How does a small antibody domain hold a surface that is greasy and charged at the same time? The target is the minor tail protein of Bernalvirus, a bacteriophage. Its site is built mostly from strands, where L14, P17, L53, I58 and W60 offer hydrophobic surface, while R13, D15, D19 and E54 bring charge. A binder has to cover the first group without leaving the second unanswered.

Everything below, structures and outcomes alike, is computed rather than measured: these are likely effects according to a structural model, and none has been verified.

Target sequence: MSLKTFKQDPTARLDYPVDWSAYLEPGDSIATATARTDTPGDGFTVEDPVALLEDTTIVWIATNNAALGTYTVSVHIVTVAGREDERSIKIQVTEQ

Starting nanobody: QVQLVESGGGLVQTGDSLRLSCAASGRSLSDYITGWFRQAPGKERELVAAILSHPHFRYYADFAKGRFTISRDNAKNMLYLRMSSLKPEDTAVYYCAAADTKNGTFKRYNIDYWGQGTQVTVSS

The two are predicted to dock like this:
């Protein structure tokens, strides 16, 4: 299954959900979450902290006139039961 | 600062529908995680539904799925909750809520702005 790709204008600041409900065992929950970009680019900002809504992590990304192109953003969680996993999304910085 | 005012609550019968409104002033709701909570007598305030700005993500608690719809009108700075097939268990005070993303978790104790609440009472 290919990574979900989202388009974002070079000057935008938008929130992106990542749903972990299929990963989490019954009774388990997200304890911590972090995010980063694996694609270097001046201005492309993955904001701290990652927000949490139940089993969904919410990542705010500001593009700050970063170069046009596709950026990979990875979200890492640690659950209360001590499990860890990582999901990635792609952000295509492009003029709309 | 954001100020939130709920309206649309009332006394209804089992099976009825009701639409709650939340008028925001000050800042745009699109800058926040926004949603509805409810508090039944003797219970803690619990999340009902939440909405994000992009990509139009909507979350519903299990009890709300299939019966409730959250929506937001950014031009009017309004948040809505349409409730259908209401049951006596839905009786509660319903609160509009908004939280800054830097609070980390969208839970009752991390909410920056609450409305005053609107009572919904569903009779059998």
């Amino acid at each position: 299954m290919s990574l979900k790709t989202f388009k974002q204008d070079p000057t935008a600041r938008l929130d992106y959900p990542v749903d972990w409900s299929a990963y989490l065992e019954p009774g388990d929950s997200i304890a911590t979450a972090t995010a980063r970009t694996d694609t270097p680019g001046d201005g492309f900002t993955v904001e701290d902290p990652v927000a949490l809504l139940e089993d969904t992590t919410i990542v705010w990304i500001a593009t700050n006139n970063a170069a046009l192109g596709t950026y990979t953003v990875s979200v890492h969680i640690v659950t209360v039961a001590g499990r860890e996993d990582e999901r990635s999304i792609k952000i295509q910085v492009t003029e709309q | 600062q954001v100020q939130l005012v709920e309206s649309g609550g009332g006394l209804v019968q089992t099976g009825d529908s009701l639409r709650l409104s939340c008028a925001a002033s000050g800042r745009s709701l699109s800058d926040y995680i926004t949603g509805w909570f409810r508090q039944a007598p003797g219970k803690e305030r619990e999340l009902v539904a939440a909405i994000l700005s992009h990509p139009h993500f909507r979350y519903y608690a299990d009890f709300a799925k299939g019966r409730f719809t959250i929506s937001r009108d950014n031009a009017k700075n309004m948040l809505y909750l349409r409730m259908s097939s209401l049951k006596p268990e839905d009786t509660a005070v319903y609160y509009c809520a908004a939280a800054d993303t830097k609070n980390g978790t969208f839970k009752r104790y991390n909410i920056d702005y609450w409305g005053q609440g609107t009572q919904v009472t569903v009779s059998s």

Numbering is sequential along each chain, not an antibody scheme.

The nanobody leans on its second loop, CDR2. There A50 and Y59 meet target L53, L52 and F57 cover P17, and P55 rests against F6 and P17. S53 hydrogen-bonds to D15 through both backbone and side chain, and the backbone of H54 also reaches D15. In CDR3, T101 touches W60, while G104 and F106 pair backbone to backbone with target L52. This design is the first incumbent, and each mutant is compared with the incumbent of its moment.

## L52P with Y59E

What happens when two CDR2 contacts change together, the binder's L52 to proline and its Y59 to glutamate?

Result: The mutant scores far below the incumbent, which stays. L52 covers P17 and I58, and Y59 lies against L53 and E54. The model finds no reliable placement for the mutant, so its new contacts cannot be read. One plausible factor is that Y59E sets a negative charge near the target's own E54, but the two mutations are not separated.

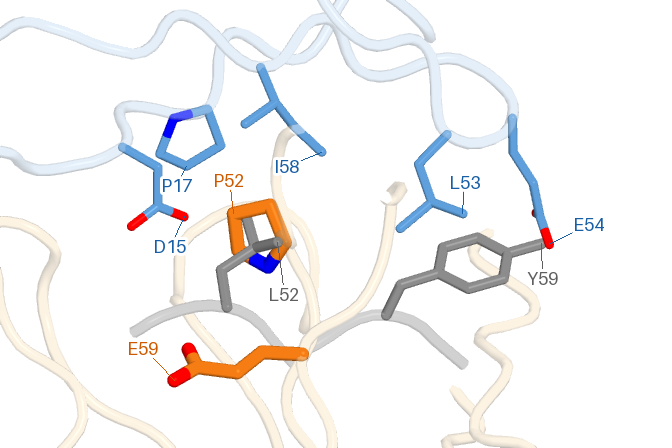
Close-up of L52P and Y59E, old side chains gray and new ones orange, with target residues D15, P17, L53, E54 and I58 in blue. These views use one predicted model apiece and draw its polar contacts as dashes; the discussion ignores those that don't recur across predictions.

## S53P with H54T

Can the neighbours facing D15 be exchanged, S53 for proline and H54 for threonine?

Result: This pair comes out behind in the prediction, by a plain margin, and the incumbent is kept. S53 gives D15 a side-chain hydrogen bond that proline cannot make. H54 touches L14 and Y16, and threonine is smaller, so lost coverage may contribute too. With the mutant's placement unresolved, neither mutation can be singled out.

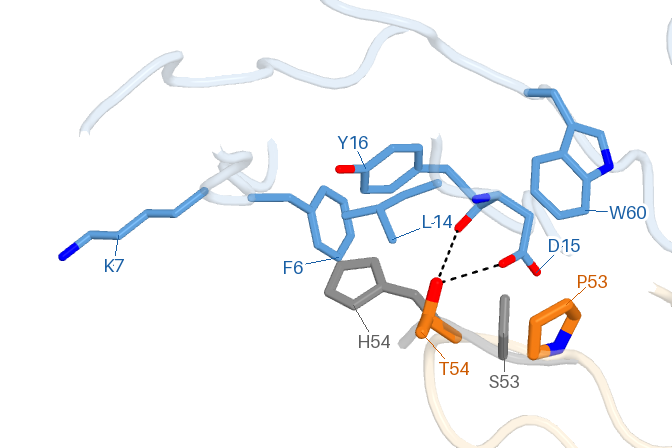
Close-up of S53P and H54T, with target residues F6, K7, L14, D15, Y16 and W60.

## S53P with P55S

What if S53P returns, now with P55S two positions along?

Result: Predicted affinity increases by a large step, and this mutant becomes the incumbent. P53 now lies against D15 and W60. S55 hydrogen-bonds to D15 through both backbone and side chain and keeps touching P17, though P55's contact with F6 goes. Nearby, D31 in CDR1 forms a salt bridge with R13, and H54 trades Y16 for D15 and W60. A likely reading is that S55 takes over the polar role of S53 while proline adds nonpolar surface beside W60. The credit belongs to the pair.

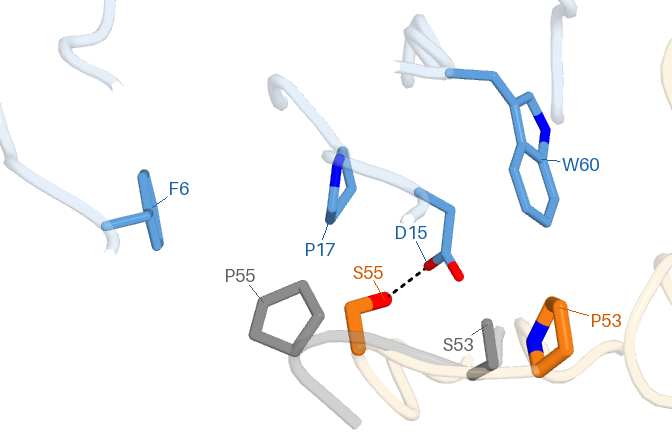
Close-up of S53P and P55S, with target residues F6, D15, P17 and W60.

## F57Y with Y59G

How does the new incumbent respond when F57 gains a hydroxyl, as tyrosine, and Y59 loses its side chain, as glycine?

Result: The mutant underperforms in silico, plainly though not drastically, and is set aside. Y57 keeps P17 and T56 and adds a hydrogen bond to T56, but gives up L53. G59 has only a faint contact with L53 and none with E54. Also missing are P53's contact with D15, G104's backbone pairing with target L52, and a salt bridge from K107 to E54. The loss of tyrosine's bulk at 59 probably matters, though the pair hides its share.

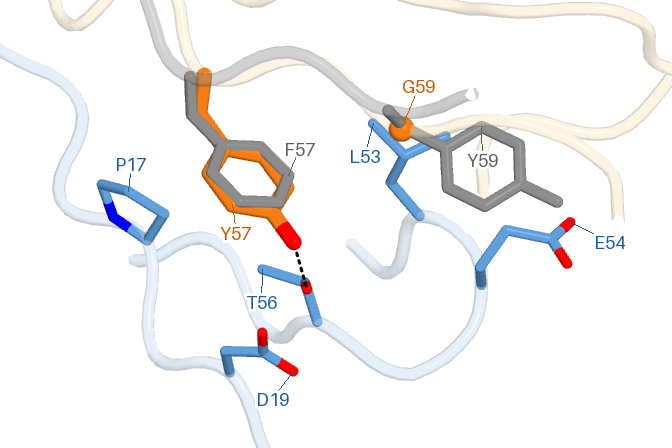
Close-up of F57Y and Y59G, with target residues P17, D19, L53, E54 and T56.

## Y59A with G104I

Does the interface tolerate a small alanine at 59 together with a bulky isoleucine at 104?

Result: The predicted effect is strongly negative, and the incumbent stands. Y59 covers L53 and E54, and alanine has far less surface to offer them. G104 pairs with target L52 through its backbone, where isoleucine's added bulk might interfere. The model does not settle on a placement, so both ideas remain inferences.

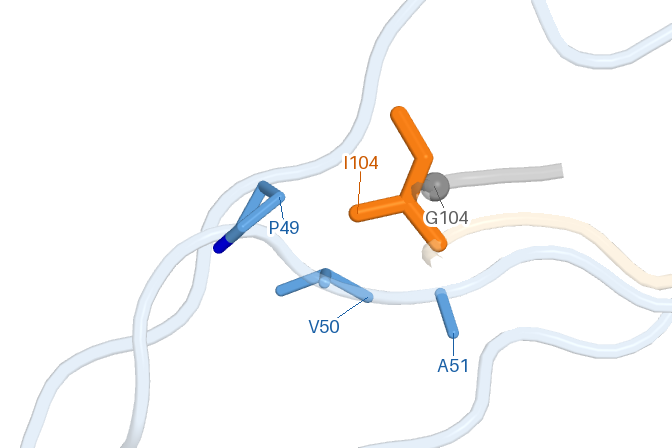
Close-up of G104I, with target residues P49, V50 and A51.

## A50S with S55L

Which suits CDR2 better, the present A50 and S55, or serine at 50 and leucine at 55?

Result: The mutant with S50 and L55 falls far behind in the prediction, so the incumbent remains. S50 still touches L53. L55 gains F6 and Y16 and keeps P17, yet both of S55's hydrogen bonds to D15 disappear. So do T101's hydrogen bond to R13, the binder L52's contact with D15 and F57's contact with L53. Leucine's side chain cannot hydrogen-bond, which may explain part of the drop; A50S changes too, so the cause is not isolated.

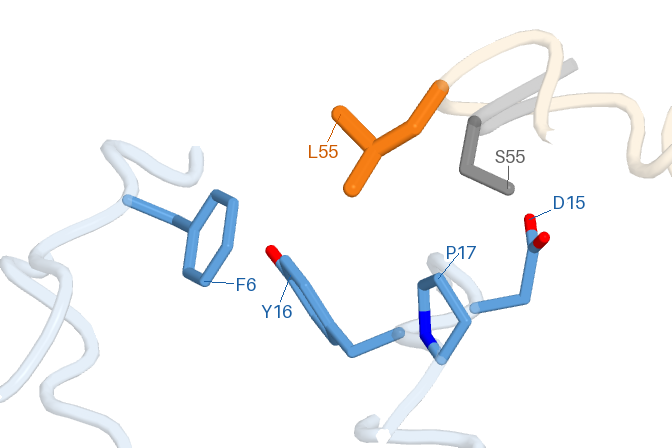
Close-up of S55L, with target residues F6, D15, Y16 and P17.

## F57Y with K102S

What does F57Y do when Y59 is left alone and the CDR3 residue K102 becomes serine?

Result: The mutant scores above the incumbent by a clear margin and replaces it. Y57 keeps P17 and T56, loses L53, and forms hydrogen bonds to D19 and T56. Residue 102 has only a slight contact with P49, before and after. Tyrosine's hydroxyl offers a polar partner that phenylalanine lacks, so F57Y is the likelier source of the gain, although K102S is never tested apart from it.

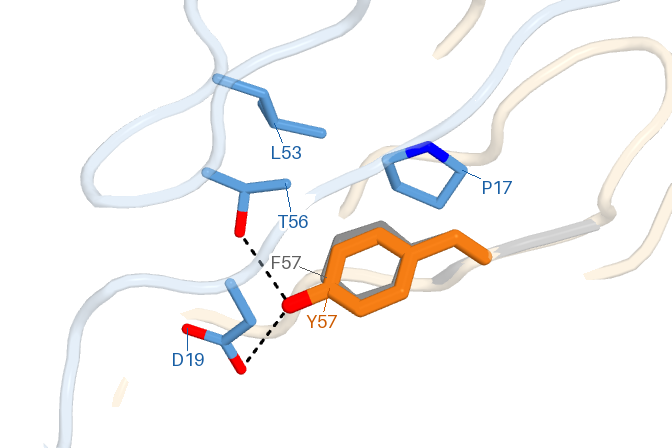
Close-up of F57Y, with target residues P17, D19, L53 and T56.

## T101S with N103R

Do two CDR3 mutations matter here, T101 to serine and N103 to arginine?

Result: Hardly at all: predicted affinity is essentially unchanged, and the incumbent is retained. S101 preserves T101's hydrogen bond to R13 and its contact with W60. Residue 103 has no lasting contact with the target in either form. Serine keeps the hydroxyl of threonine, which fits the flat outcome.

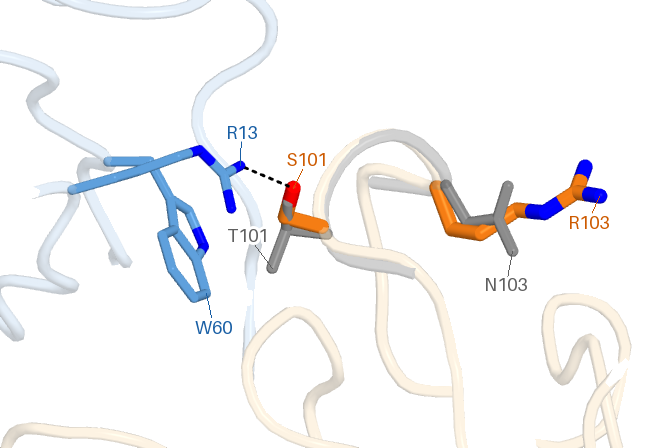
Close-up of T101S and N103R, with target residues R13 and W60.

## S55M with T105W

Could larger side chains at 55 and 105, methionine and tryptophan, cover more of the target to good effect?

Result: They do cover more, but predicted affinity decreases sharply and the incumbent holds. M55 touches D15, Y16 and P17 and keeps the backbone hydrogen bond to D15, but the side-chain one is gone. W105 reaches I30, L52 and E54, where T105 only grazes L52. The salt bridge between K107 and E54 is lost. A fair inference is that the added contact does not repay the lost polar ones, whichever mutation costs more.

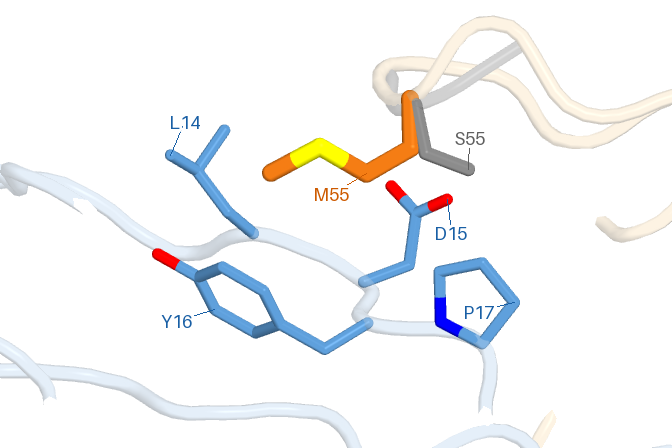
Close-up of S55M, with target residues L14, D15, Y16 and P17.

## S55G with T105Y

What if residue 55 has no side chain at all, as glycine, while T105 becomes tyrosine?

Result: The mutant ranks far below the incumbent in the prediction and is not adopted. Glycine cannot supply S55's side-chain hydrogen bond to D15, a probable part of the cost. T105 starts with little more than a brush against target L52, so less is known to be at stake there. The new placement is too uncertain to say what Y105 does.

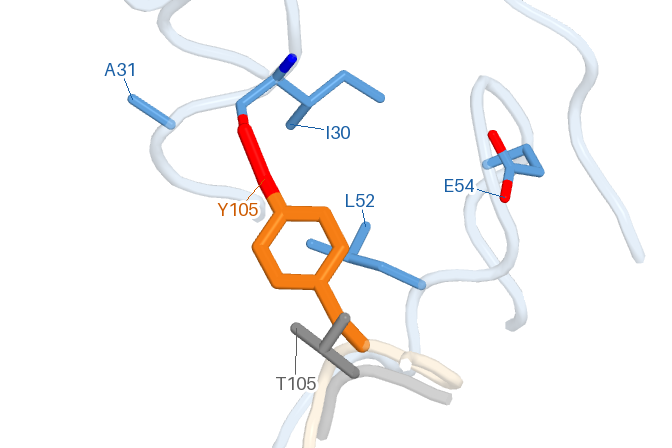
Close-up of T105Y, with target residues I30, A31, L52 and E54.

## I33G with T101Y

How does the design take a trimmed CDR1, with I33 as glycine, and a larger CDR3 residue, with T101 as tyrosine?

Result: It comes out far behind in the prediction, and the incumbent is unchanged. I33 makes only light contact with A51 and I58, while T101 hydrogen-bonds to R13 and touches W60. Tyrosine is much bulkier than threonine and may not fit the same space. No dependable placement emerges, and I33G could be responsible instead.

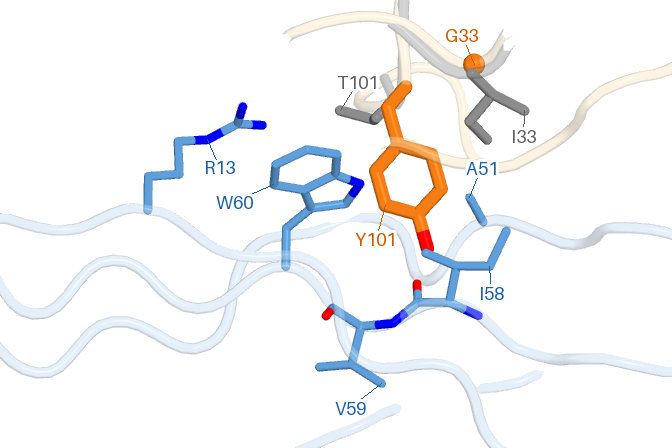
Close-up of I33G and T101Y, the variant laid onto the earlier design's pose, with target residues R13, A51, I58, V59 and W60.

## D31G with Y59L

What follows from removing the charge at D31, as glycine, and the aromatic ring at Y59, as leucine?

Result: Predicted affinity takes a large fall, and the incumbent survives. D31 forms a salt bridge with R13; G31 leaves only weak contact with R13 and W60. L59, by contrast, still covers both L53 and E54. The contacts therefore point towards the missing negative charge, but they do not prove that Y59L is harmless.

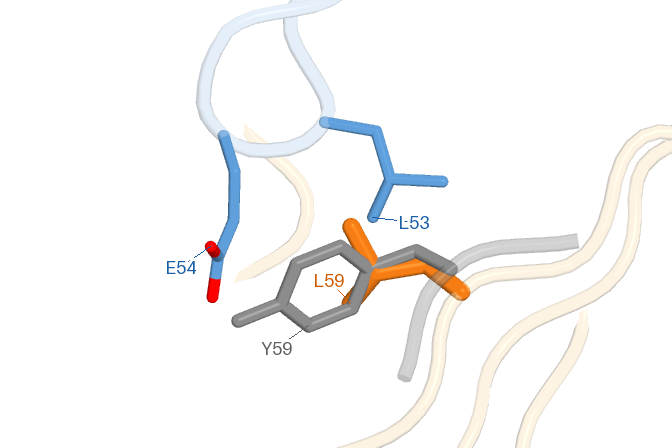
Close-up of Y59L, with target residues L53 and E54.

## L29I with T101S

Does T101S behave differently when its partner is L29I in CDR1?

Result: No real difference appears, as this mutant is predicted to be level with the incumbent, which stays. S101 again keeps the hydrogen bond to R13 and the contact with W60. Residue 29 has no stable contact with the target as leucine or isoleucine, and the two are similar in size and character.

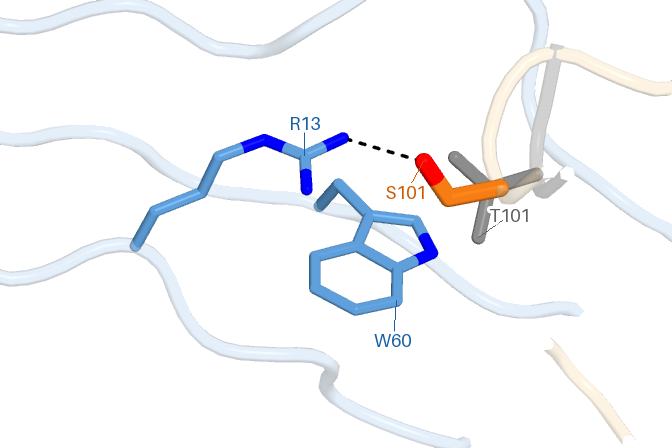
Close-up of T101S, with target residues R13 and W60.

## D31S with A50T

Can a polar but uncharged serine stand in for D31, with A50 changed to threonine?

Result: The mutant greatly underperforms in silico, leaving the incumbent in place. S31 has only a marginal contact with R13, and the salt bridge is gone. T50 still meets L53, and Y57 even gains a contact there. Loss of the charge opposite R13 is the likeliest reason, with some doubt because A50T comes along.

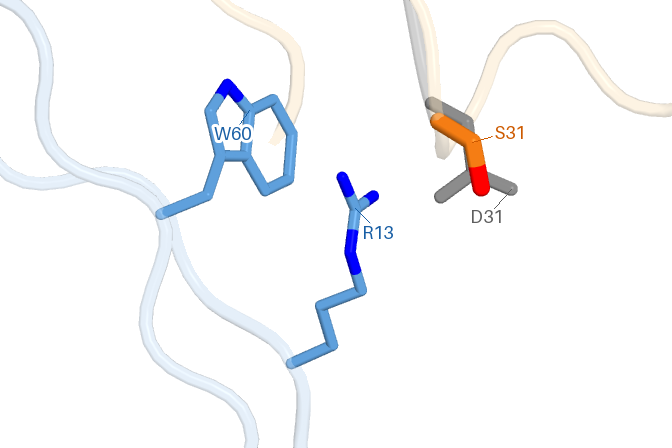
Close-up of D31S, with target residues R13 and W60.

## A50R with Y59F

How much depends on A50 being small and Y59 having its hydroxyl, if they become arginine and phenylalanine?

Result: The pair scores far below the incumbent, which carries on. A50 sits against L53, and Y59 against L53 and E54. Arginine brings length and positive charge to a spot where a small nonpolar side chain meets leucine, a plausible source of trouble. The model gives no trustworthy placement, so the effect of Y59F alone stays unknown.

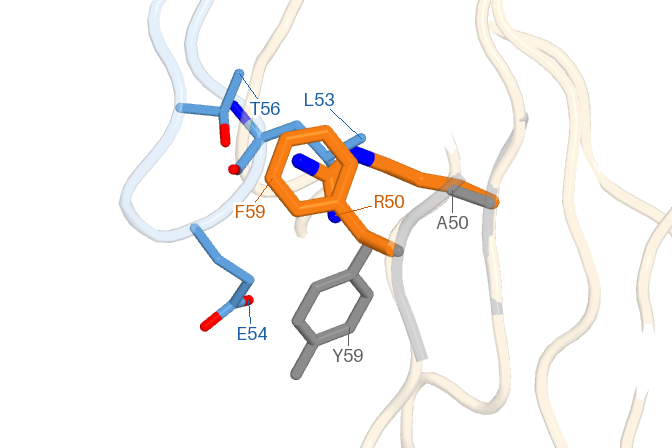
Close-up of A50R and Y59F, the variant laid onto the earlier design's pose, with target residues L53, E54 and T56.

## P53Y with S102W

Would aromatic residues at 53 and 102, tyrosine and tryptophan, serve this site?

Result: The predicted effect is negative and large, so the incumbent is kept. P53 touches D15 and W60, and S102 only skims P49. Both replacements are much bigger, and crowding is a reasonable suspicion. The mutant's contacts are unresolved, and nothing shows which mutation does the damage.

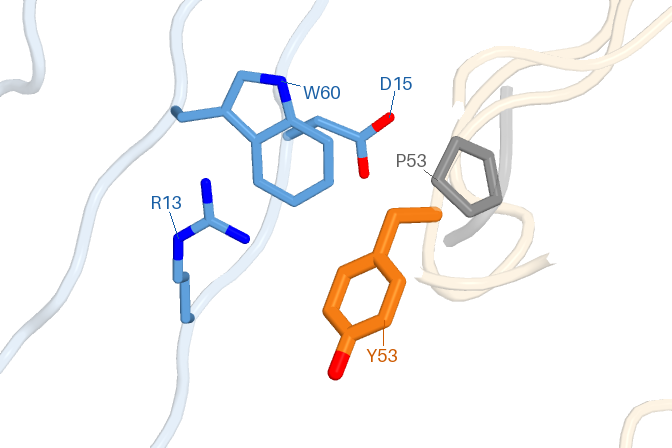
Close-up of P53Y, with target residues R13, D15 and W60.

## P53D with Y59K

What do charges do here, negative at 53 as aspartate and positive at 59 as lysine?

Result: The mutant drops far behind in the prediction, and the incumbent is not displaced. P53 lies beside D15, so D53 would bring two negative charges close together, a likely penalty. K59 could in principle attract E54, but it lacks the tyrosine ring that covers L53. The modelled placement is too unsure to test either idea.

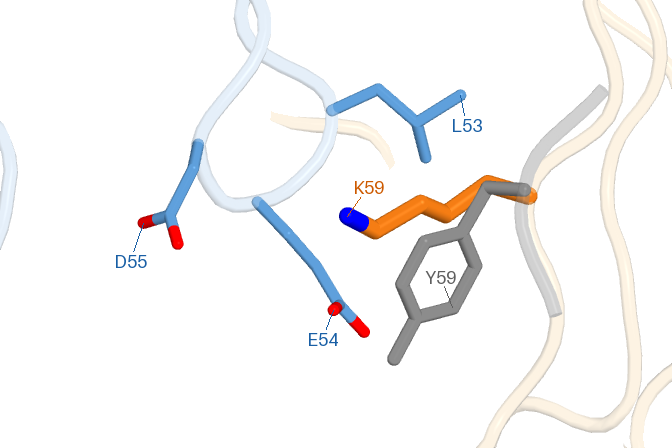
Close-up of Y59K, with target residues L53, E54 and D55.

## D31P with S55P

Can proline replace both D31 and S55?

Result: Predicted affinity falls heavily, and the incumbent stays ahead. D31 holds R13 through a salt bridge, and S55 hydrogen-bonds to D15 while touching P17. Proline has neither aspartate's charge nor serine's hydroxyl, which probably accounts for some of the loss. The shares cannot be divided, and the new contacts are not resolved.

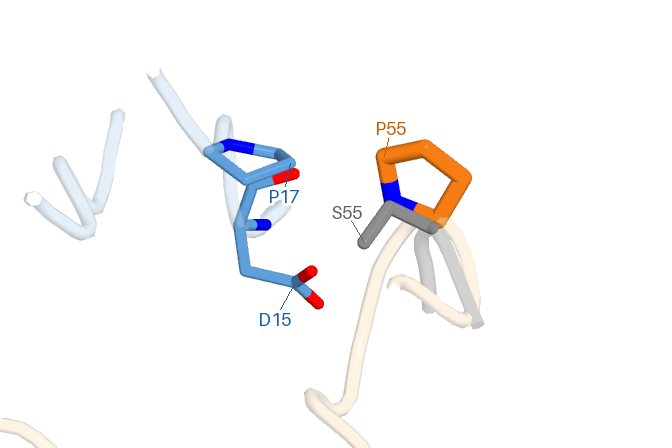
Close-up of S55P, the variant laid onto the earlier design's pose, with target residues D15 and P17.

## The design that remains

The best design overall is the F57Y, K102S mutant, which also carries S53P and P55S. It is predicted to be far better than the starting nanobody, with moderate confidence in its modelled interface.

Final sequence: QVQLVESGGGLVQTGDSLRLSCAASGRSLSDYITGWFRQAPGKERELVAAILPHSHYRYYADFAKGRFTISRDNAKNMLYLRMSSLKPEDTAVYYCAAADTSNGTFKRYNIDYWGQGTQVTVSS

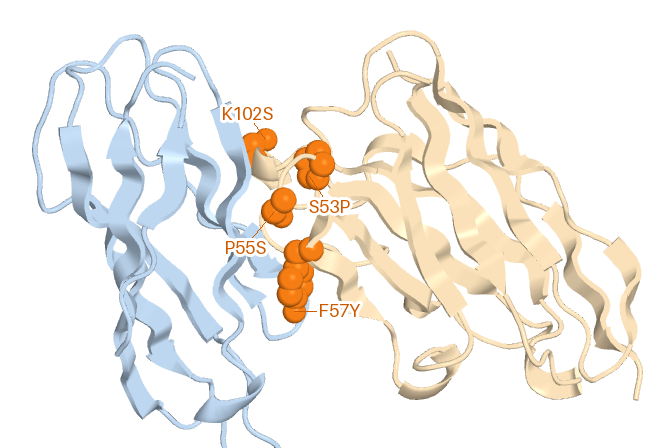
The whole final complex, target pale blue and binder pale orange, with the side chains that differ from the start shown as orange spheres.

## What this target wants from a binder

The predictions favor a binder that pairs the site's charges while covering its nonpolar strands. At 31 they favor aspartate, facing R13: glycine, serine and proline all fare far worse, though each arrives with a second mutation. At 55 they favor serine, small and able to hydrogen-bond to D15. Leucine, methionine, glycine and proline all do badly there, again in pairs, even when leucine or methionine touches more of the target.

Position 53 appears to suit compact, nonpolar proline beside D15 and W60, but its benefit shows only alongside S55; tyrosine and aspartate are poor prospects. At 57, tyrosine looks better than phenylalanine because it can hydrogen-bond to D19 and T56, provided Y59 is kept. Y59 itself is best left alone: none of its six replacements helps, though none is tested singly. A50 should probably stay small and nonpolar against L53, with arginine the riskiest choice.

In CDR3, a small hydroxyl residue at 101 serves R13 and W60, and threonine and serine look interchangeable. G104 and F106 pair with the target's L52 through their backbones, and K107 answers E54, so these are worth preserving, though only G104 is tested. The binder's L52 and H54 also carry contacts worth keeping.

What to avoid, then, is trading a polar partner of D15 or R13 for extra bulk, or placing negative charge beside D15 or E54.